Engineer: A tryptophan on a helix, beside an exposed strand edge, marks this site on an ATP-binding protein from Streptomyces.

The target is: MKRDSSRLSYDSAEPAGAVRDDLCAHLARWQAEEFANDASVVVSELLSNALRHGRPPVRVACALRRSPDRALRIEVADAGASFDTTLVRARWRHPSFTLEESGRGLFLVDALASRWGDEPTGDGHTVWAVLDPPDG

The starting minibinder is: QIIVPIRELFPNLKFDEGESPEEAAKNSFKVIFELTEDGKLIVYEYDPDKGKDPRLISERILQ

This is the structural model for those sequences.
């Protein structure tokens, strides 16, 4: 009769999903829903990458600039070692690359962001992306 | 409420090369999510129209 419900709670909770949902709620309050679809993809991919390959704590920072042109910057930082984005981009050109393999997330970020990159931050590493508003 | 300086939470805020970090901070809404090693999600928010400092708005356990 007794069940260990704690295992069911863990299986249903996902940090990247929780952050994505909260970010979309913030975008709605900021009257910036035009970013929501692309921001949802970008933040999910960057955060999942940090959770798989980085070290805690993990921080996601999002800023919406209103002027002179609207833009959304998304950063994901962790305490882990950096990686070489040149090597990641080279994998996208390899004949064996598929969108279902590891590295798919940064490929999607490259497709959606107007700019993105990475940098060391303190004792850790940050990946950042800037989104412009969609045309029409 | 907890007040945390923006520079501690978002030290490299830029949208374009050459943009003043101070101007970017004044002109932007910000939200910061911190996922801690012990499984907490901590959320801070900055609204440039309502005040000068970020505010802690939630803290919850995701596990």
């Amino acid at each position: 009769m007794k069940r260990d419900s704690s295992r069911l709670s863990y299986d249903s909770a996902e940090p990247a999903g929780a952050v994505r949902d909260d970010l979309c709620a913030h975008l709605a309050r900021w009257q910036a829903e035009e970013f929501a679809n692309d921001a949802s993809v970008v933040v999910s991919e960057l955060l999942s990458n940090a959770l798989r390959h980085g070290r805690p704590p993990v921080r996601v920072a999002c800023a919406l600039r209103r002027s002179p042109d609207r833009a959304l910057r998304i950063e994901v930082a962790d305490a882990g070692a950096s990686f070489d984005t040149t090597l990641v981009r080279a994998r996208w050109r390899h004949p064996s690359f598929t969108l279902e393999e590891s590295g798919r997330g940064l490929f999607l970020v490259d497709a959606l962001a107007s700019r993105w990159g990475d940098e060391p931050t303190g004792d850790g590493h940050t990946v950042w992306a800037v989104l412009d508003p969609p045309d029409g | 409420q907890i007040i945390v300086p923006i520079r501690e939470l978002f030290p490299n805020l830029k949208f374009d090369e050459g943009e003043s970090p101070e101007e970017a901070a004044k002109n932007s809404f910000k939200v910061i999510f911190e996922l801690t090693e012990d499984g907490k999600l901590i959320v801070y928010e900055y609204d440039p129209d309502k005040g000068k400092d970020p505010r802690l708005i939630s803290e919850r356990i995701l596990q």

How do they meet?

Analyst: The binder's first strand pairs with the target's edge from Val58 to Leu64, laying side chains against the helix that bears target Trp30. Every structure here, and every verdict on whether binding rises, falls or holds, is computed rather than measured.

Engineer: Take L35F/V43M. On the binder's first strand, Leu35 touches target Pro15 and Leu47; on its second, Val43 grazes target Asp22 and His26.

Analyst: The pair is predicted to be neutral, so the start remains the running best. Phe35 adds target Val19 and Val58, and Met43 settles against Asp22 and His26. Binder Phe33 loses target Leu23, perhaps offsetting those gains.

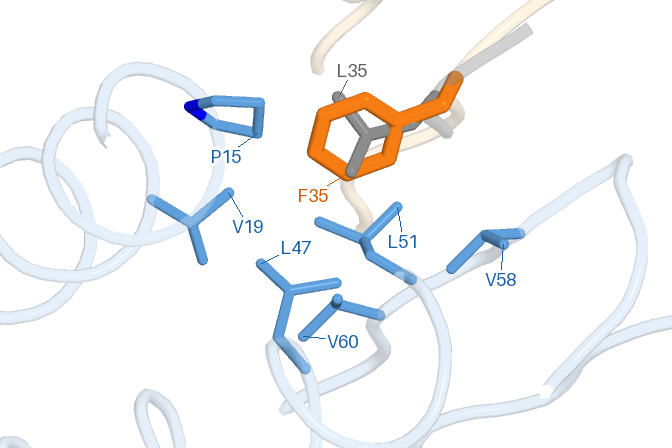
L35F near target Pro15, Val19 and Leu47, with the old side chain gray, the new orange and target residues blue. These views use one predicted model apiece and draw its polar contacts as dashes; some don't hold up in repeat predictions, and the text doesn't count them.

Engineer: And D16N/S28M? Binder loop residue Asp16 forms salt bridges with target Arg65 and Arg115, while Ser28 skims the target strand.

Analyst: The rank is about the same. Asn16 hydrogen-bonds to Arg65 and touches target Pro68, and Met28 meets target Leu64 and Arg65. New packing may compensate for lost charge pairing.

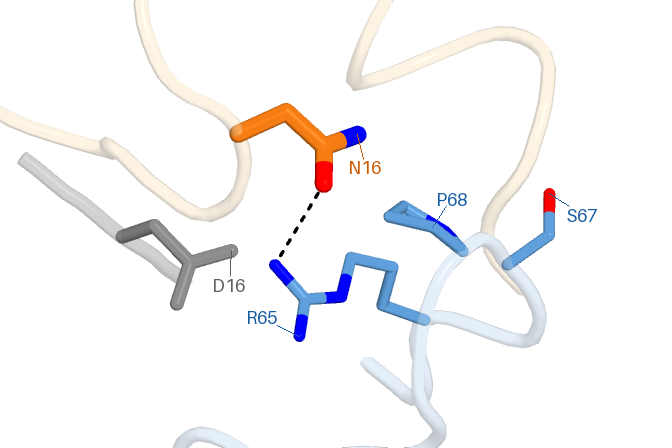
D16N near target Arg65 and Pro68, with the old binder laid onto the new pose.

Engineer: What about I32F/K52Q? Ile32, on the pairing strand, rests on target Arg59 and Ala61; loop residue Lys52 has no lasting contact.

Analyst: This variant is superior by the score and becomes the running best, carrying both replacements forward. Phe32 touches only Ala61 and Gln52 stays free, while binder Asn27 gains hydrogen bonds to target Ser67. This comparison alone cannot divide the credit.

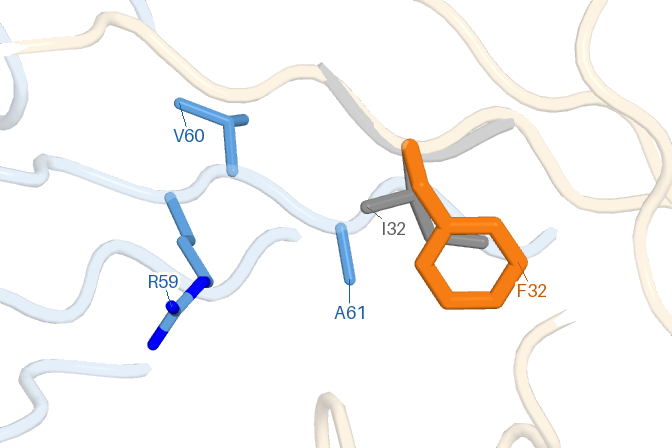
I32F beside target Arg59, Val60 and Ala61.

Engineer: N12P/K30L? Binder loop residue Asn12 hydrogen-bonds to target Arg73 and Glu119, and strand residue Lys30 lies on target Ala63.

Analyst: The score hardly separates it from the running best. Leu30 keeps Ala63, while Pro12, unable to donate hydrogen bonds, disengages. The Asn12 bonds seem dispensable in this combination.

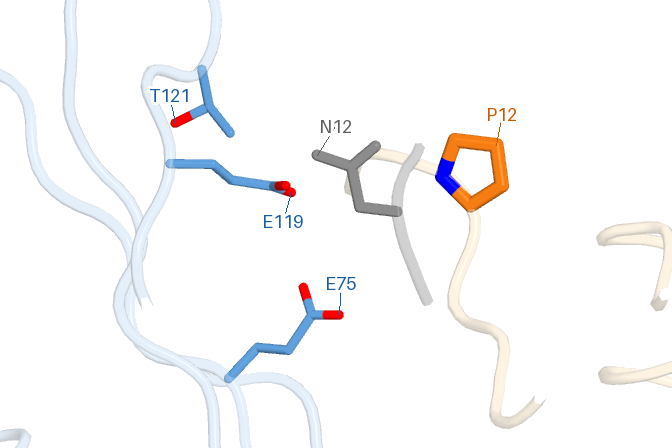
N12P near target Glu75, Glu119 and Thr121.

Engineer: S28A? Ser28, at the start of the pairing strand, now touches target Leu64.

Analyst: It ranks lower. Ala28 only brushes the target, and neighboring Asn27 loses its hydrogen bonds to target Arg66 and Ser67. Alanine may seat this end of the strand less well.

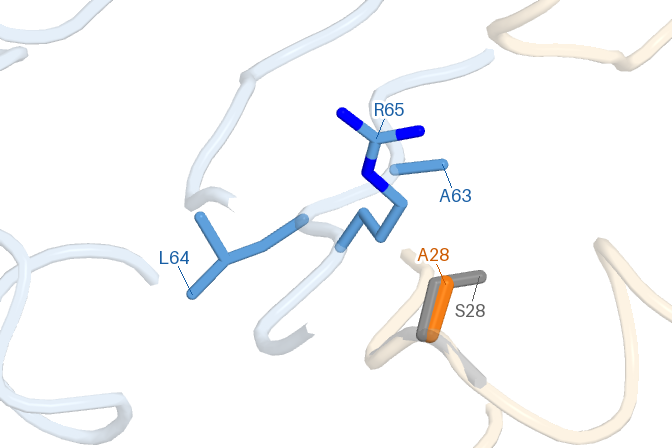
S28A beside target Ala63, Leu64 and Arg65.

Engineer: How does R60F fare? Arg60, on the binder's third strand, forms a salt bridge with target Asp22.

Analyst: It is predicted to be deleterious. Phe60 finds no stable partner, so the likely cost is the lost charge pair.

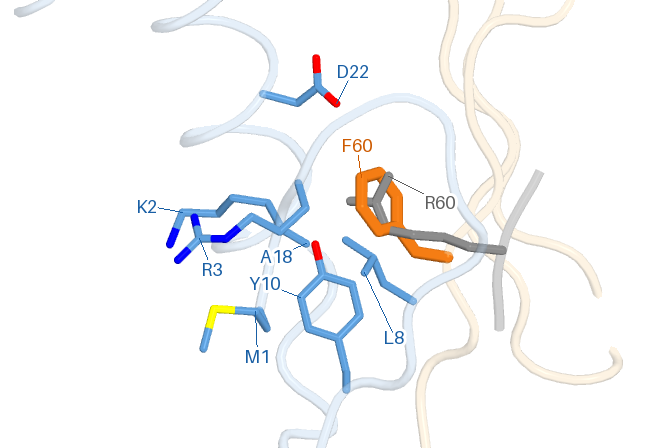
R60F with target Ala18 and Asp22.

Engineer: And F32I, where binder Phe32 sits on target Ala61?

Analyst: That is inferior by the score. Since Gln52 remains, the comparison points to phenylalanine as the source of the earlier gain. Ile32 also touches Ala61, so the direct contacts don't explain the preference.

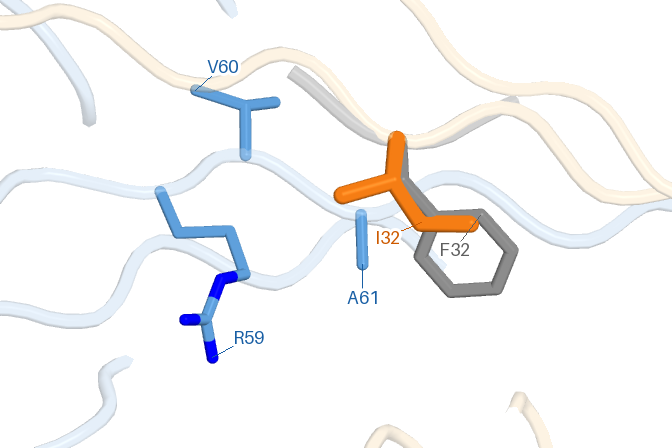
F32I beside target Arg59, Val60 and Ala61.

Engineer: F15L/L35V? Binder loop residue Phe15 spreads over target Ala63, Arg65, Ala71, Leu72 and Arg73. Leu35 touches target Pro15, Val19 and Leu47.

Analyst: Together they are predicted to be neutral. Leu15 packs only against Ala63 and Val35 only against Pro15, with strand pairing intact. Smaller hydrophobic side chains apparently suffice.

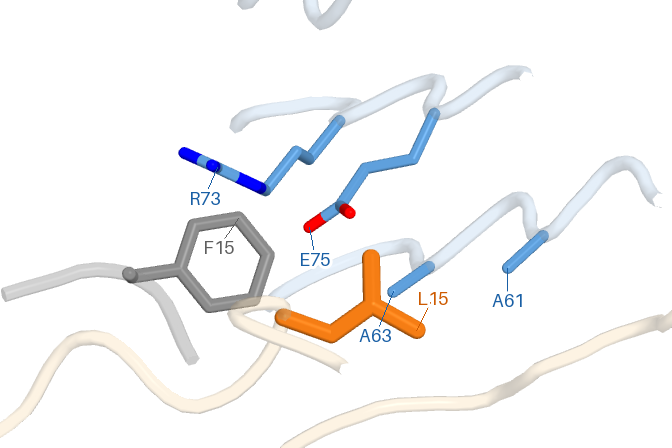
F15L near target Ala63 and Arg73, with the old binder laid onto the new pose.

Engineer: Consider F32W/E37W. Binder Phe32 contacts target Ala61, and loop residue Glu37 contacts target Pro56.

Analyst: The variant ranks lower. Both tryptophans keep those partners and Trp37 adds target Leu8, but binder Asn27 loses its bonds to target Arg66 and Ser67. Extra bulk at either position might shift the strand.

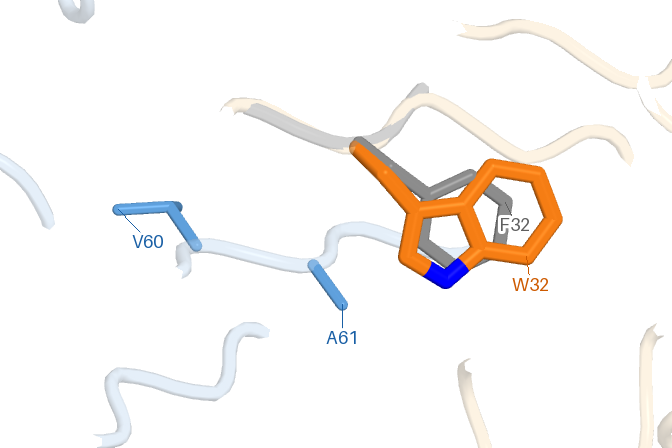
F32W beside target Val60 and Ala61.

Engineer: V31Y? Binder Val31 nestles against target His26 and Trp30, its backbone paired with target Cys62.

Analyst: It is far inferior by the score, and no reliable pose emerges. Tyrosine is plausibly too large to fit comfortably between strand and helix.

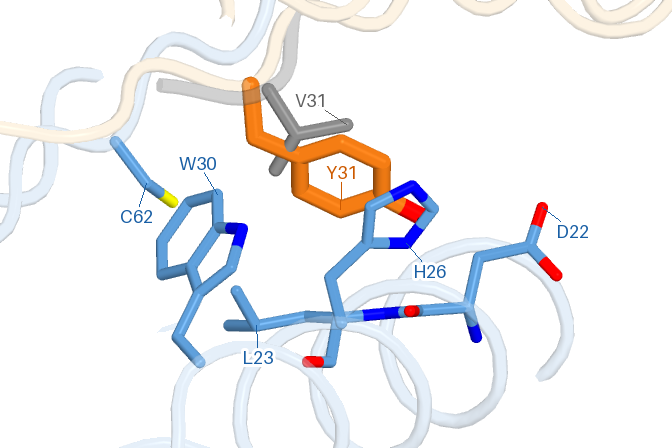
V31Y near target His26, Trp30 and Cys62.

Engineer: What of L35D, at the leucine touching target Pro15, Val19 and Leu47?

Analyst: It is predicted to bind far more weakly, and the binder cannot be placed with confidence. Burying a carboxylate in that nonpolar patch would probably strip away its water without compensation.

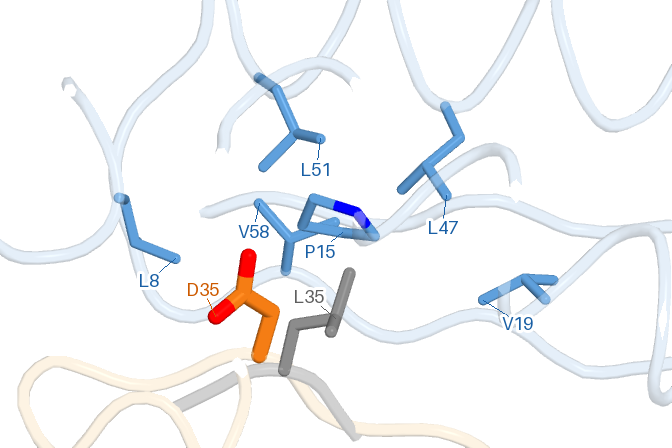
L35D near target Pro15, Val19 and Leu47.

Engineer: And L35V alone, starting from those same contacts?

Analyst: It ranks about level with the running best. Val35 retains target Pro15 and the backbone bond to target Val58, while giving up Val19 and Leu47. Nonpolar character seems to matter more than reach.

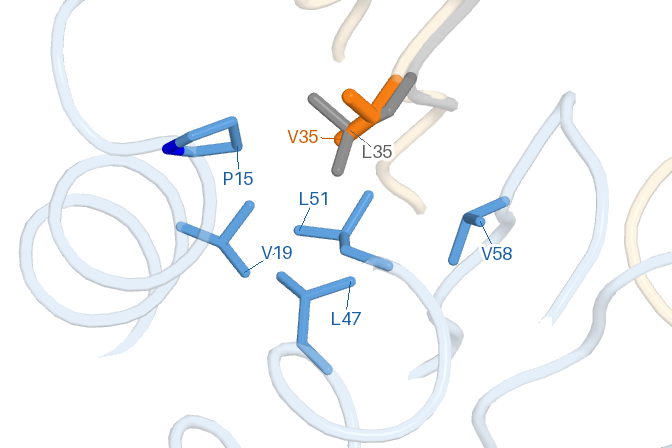
L35V near target Pro15, Val19 and Val58.

Engineer: D16E/V31D? Binder Asp16 pairs with target Arg65, and Val31 lies against target His26 and Trp30.

Analyst: This is predicted to be strongly deleterious, with no trustworthy pose. Glu16 preserves the charge, so suspicion falls on placing an acid beside Trp30, though neither replacement is isolated.

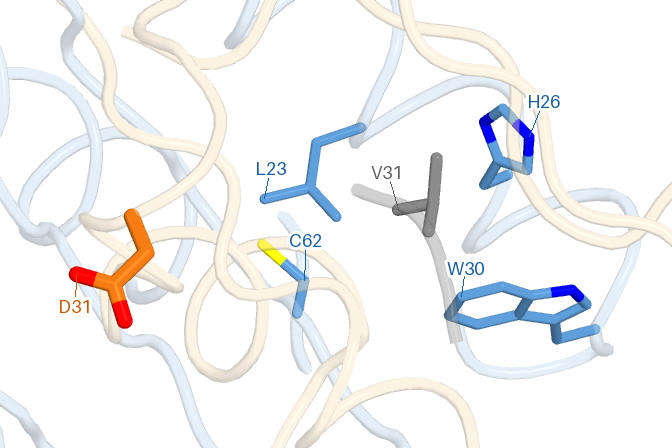
V31D near target His26 and Trp30, with the variant laid onto the earlier design's pose.

Engineer: F15V/L35K? Binder Phe15 covers the area around target Ala63 and Arg73, and Leu35 the patch around target Pro15.

Analyst: It ranks far lower, and its placement is uncertain. Charge at position 35 is the likely problem, echoing aspartate there, but Val15 may contribute.

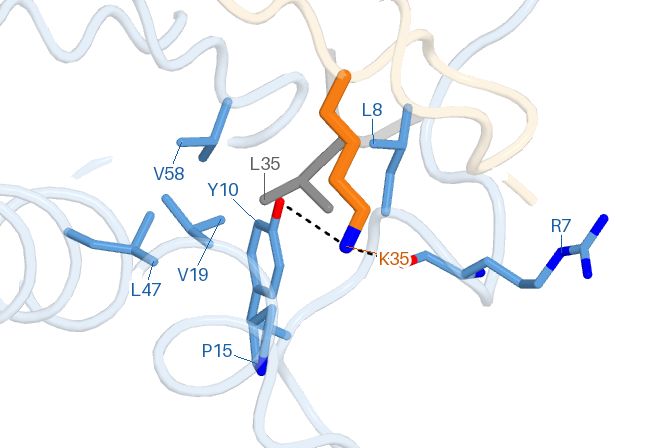
L35K near target Pro15, Val19 and Leu47.

Engineer: E22D? Glu22, on the binder's helix, makes no persistent target contact.

Analyst: The prediction is neutral. The aspartate is equally unengaged, as one might expect of a shorter acid away from the interface.

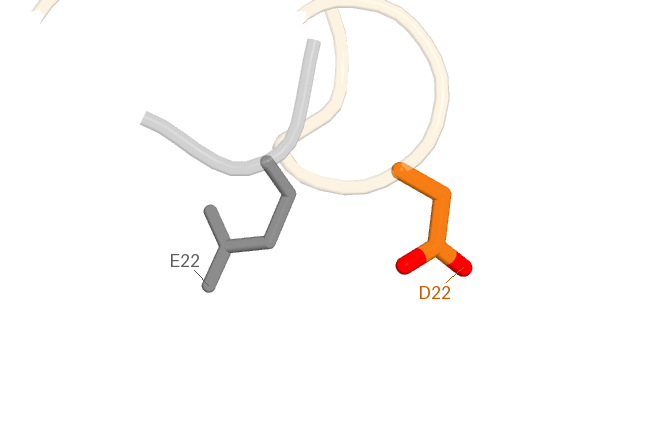
E22D, with no target residue close enough to draw.

Engineer: How about F33E? Midway along the pairing strand, Phe33 sits among target Val19, Asp22, Leu23 and Val60.

Analyst: Binding is predicted to be far weaker. The pose changes and Glu33 holds no contact. Removing the ring and bringing an acid toward target Asp22 probably both hurt.

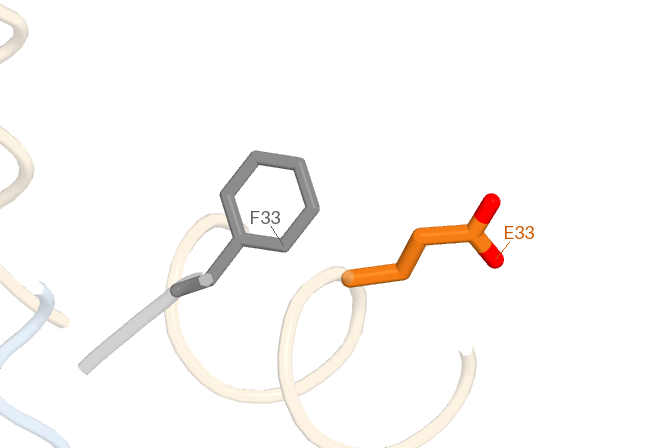
F33E, with the old binder laid onto the new pose and no target residue close enough to draw.

Engineer: K30A? Binder Lys30 rests on target Ala63.

Analyst: It is far superior by the score and becomes the running best. Ala30 still touches Ala63, and binder Asn27 loses its bonds to target Ser67, so contacts don't explain the gain. Shedding a long, positive side chain near an arginine-rich face may help. Leucine brought no gain alongside N12P, hinting that small size matters.

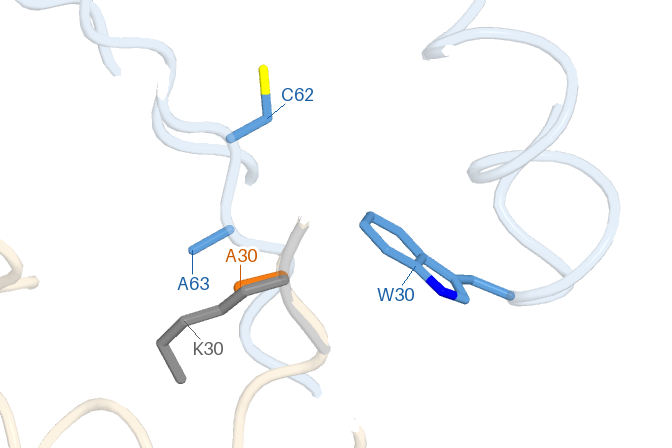
K30A near target Trp30, Cys62 and Ala63.

Engineer: F33W/L41I? Binder Phe33 contacts target Val19, Asp22, Leu23 and Val60; second-strand Leu41 grazes target Ala18 and Val19.

Analyst: The pair ranks far lower. Trp33 adds target Cys62 and a hydrogen bond to Asp22, while Ile41 stays marginal. Binder Glu34 and Leu62 lose contacts nearby, so the larger ring may disturb the fit, although its effect isn't isolated.

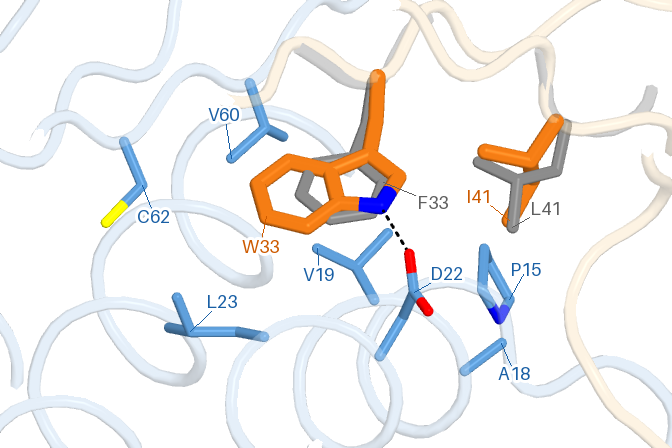
F33W/L41I near target Ala18, Val19, Asp22 and Val60.

Engineer: And V31Y/F33W? Binder Val31 meets target His26 and Trp30, while Phe33 sits between the target's helix and Val60.

Analyst: It is predicted to be strongly deleterious. Tyr31 keeps valine's partners and Trp33 again adds target Cys62 and the Asp22 bond, but binder Glu45 loses its packing on His26. Crowding is a plausible cause, since every variant with either larger ring ranks far lower.

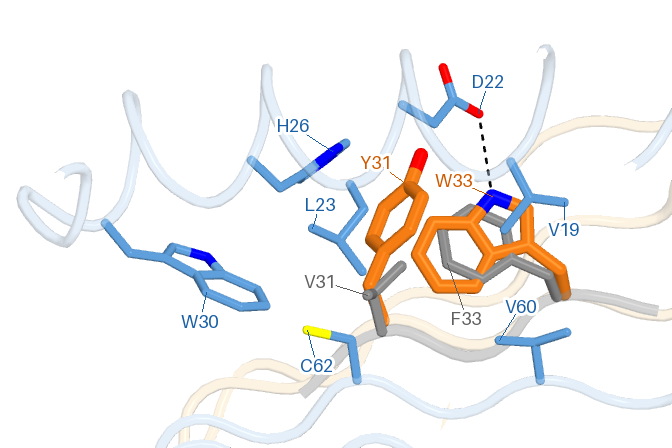
V31Y/F33W near target Asp22, Leu23, His26 and Trp30.

Engineer: Which design comes out best overall?

Analyst: K30A/I32F/K52Q, which ranks far higher than the start and has a confidently predicted interface: QIIVPIRELFPNLKFDEGESPEEAAKNSFAVFFELTEDGKLIVYEYDPDKGQDPRLISERILQ

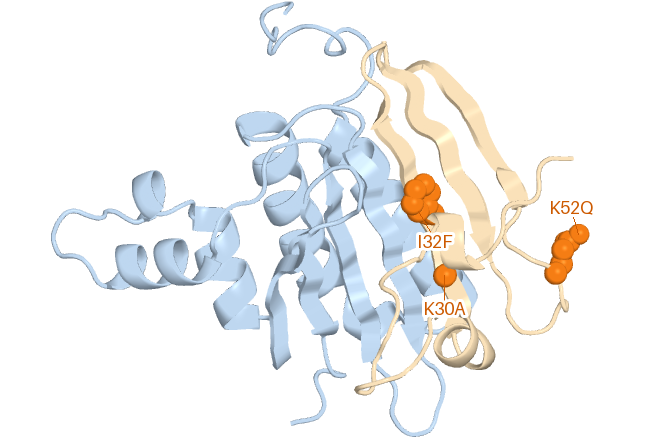
The final complex, with the target pale blue, the binder pale orange and side chains that differ from the start as orange spheres.

Engineer: What does this target want from a binder?

Analyst: The predictions favor a strand paired along the target's edge, with nonpolar side chains at binder positions 31, 33 and 35 facing the helix. That means compact valine at 31, phenylalanine at 33, and leucine or valine at 35, where phenylalanine also seems tolerated. On the strand's other face they favor alanine at 30 and phenylalanine at 32. Binder Ser28 and Arg60 look worth keeping, while loop positions 12, 15 and 16 appear more forgiving. The predictions argue against charge at 31, 33 or 35, and against larger rings at 31 or 33, even when those rings add contacts.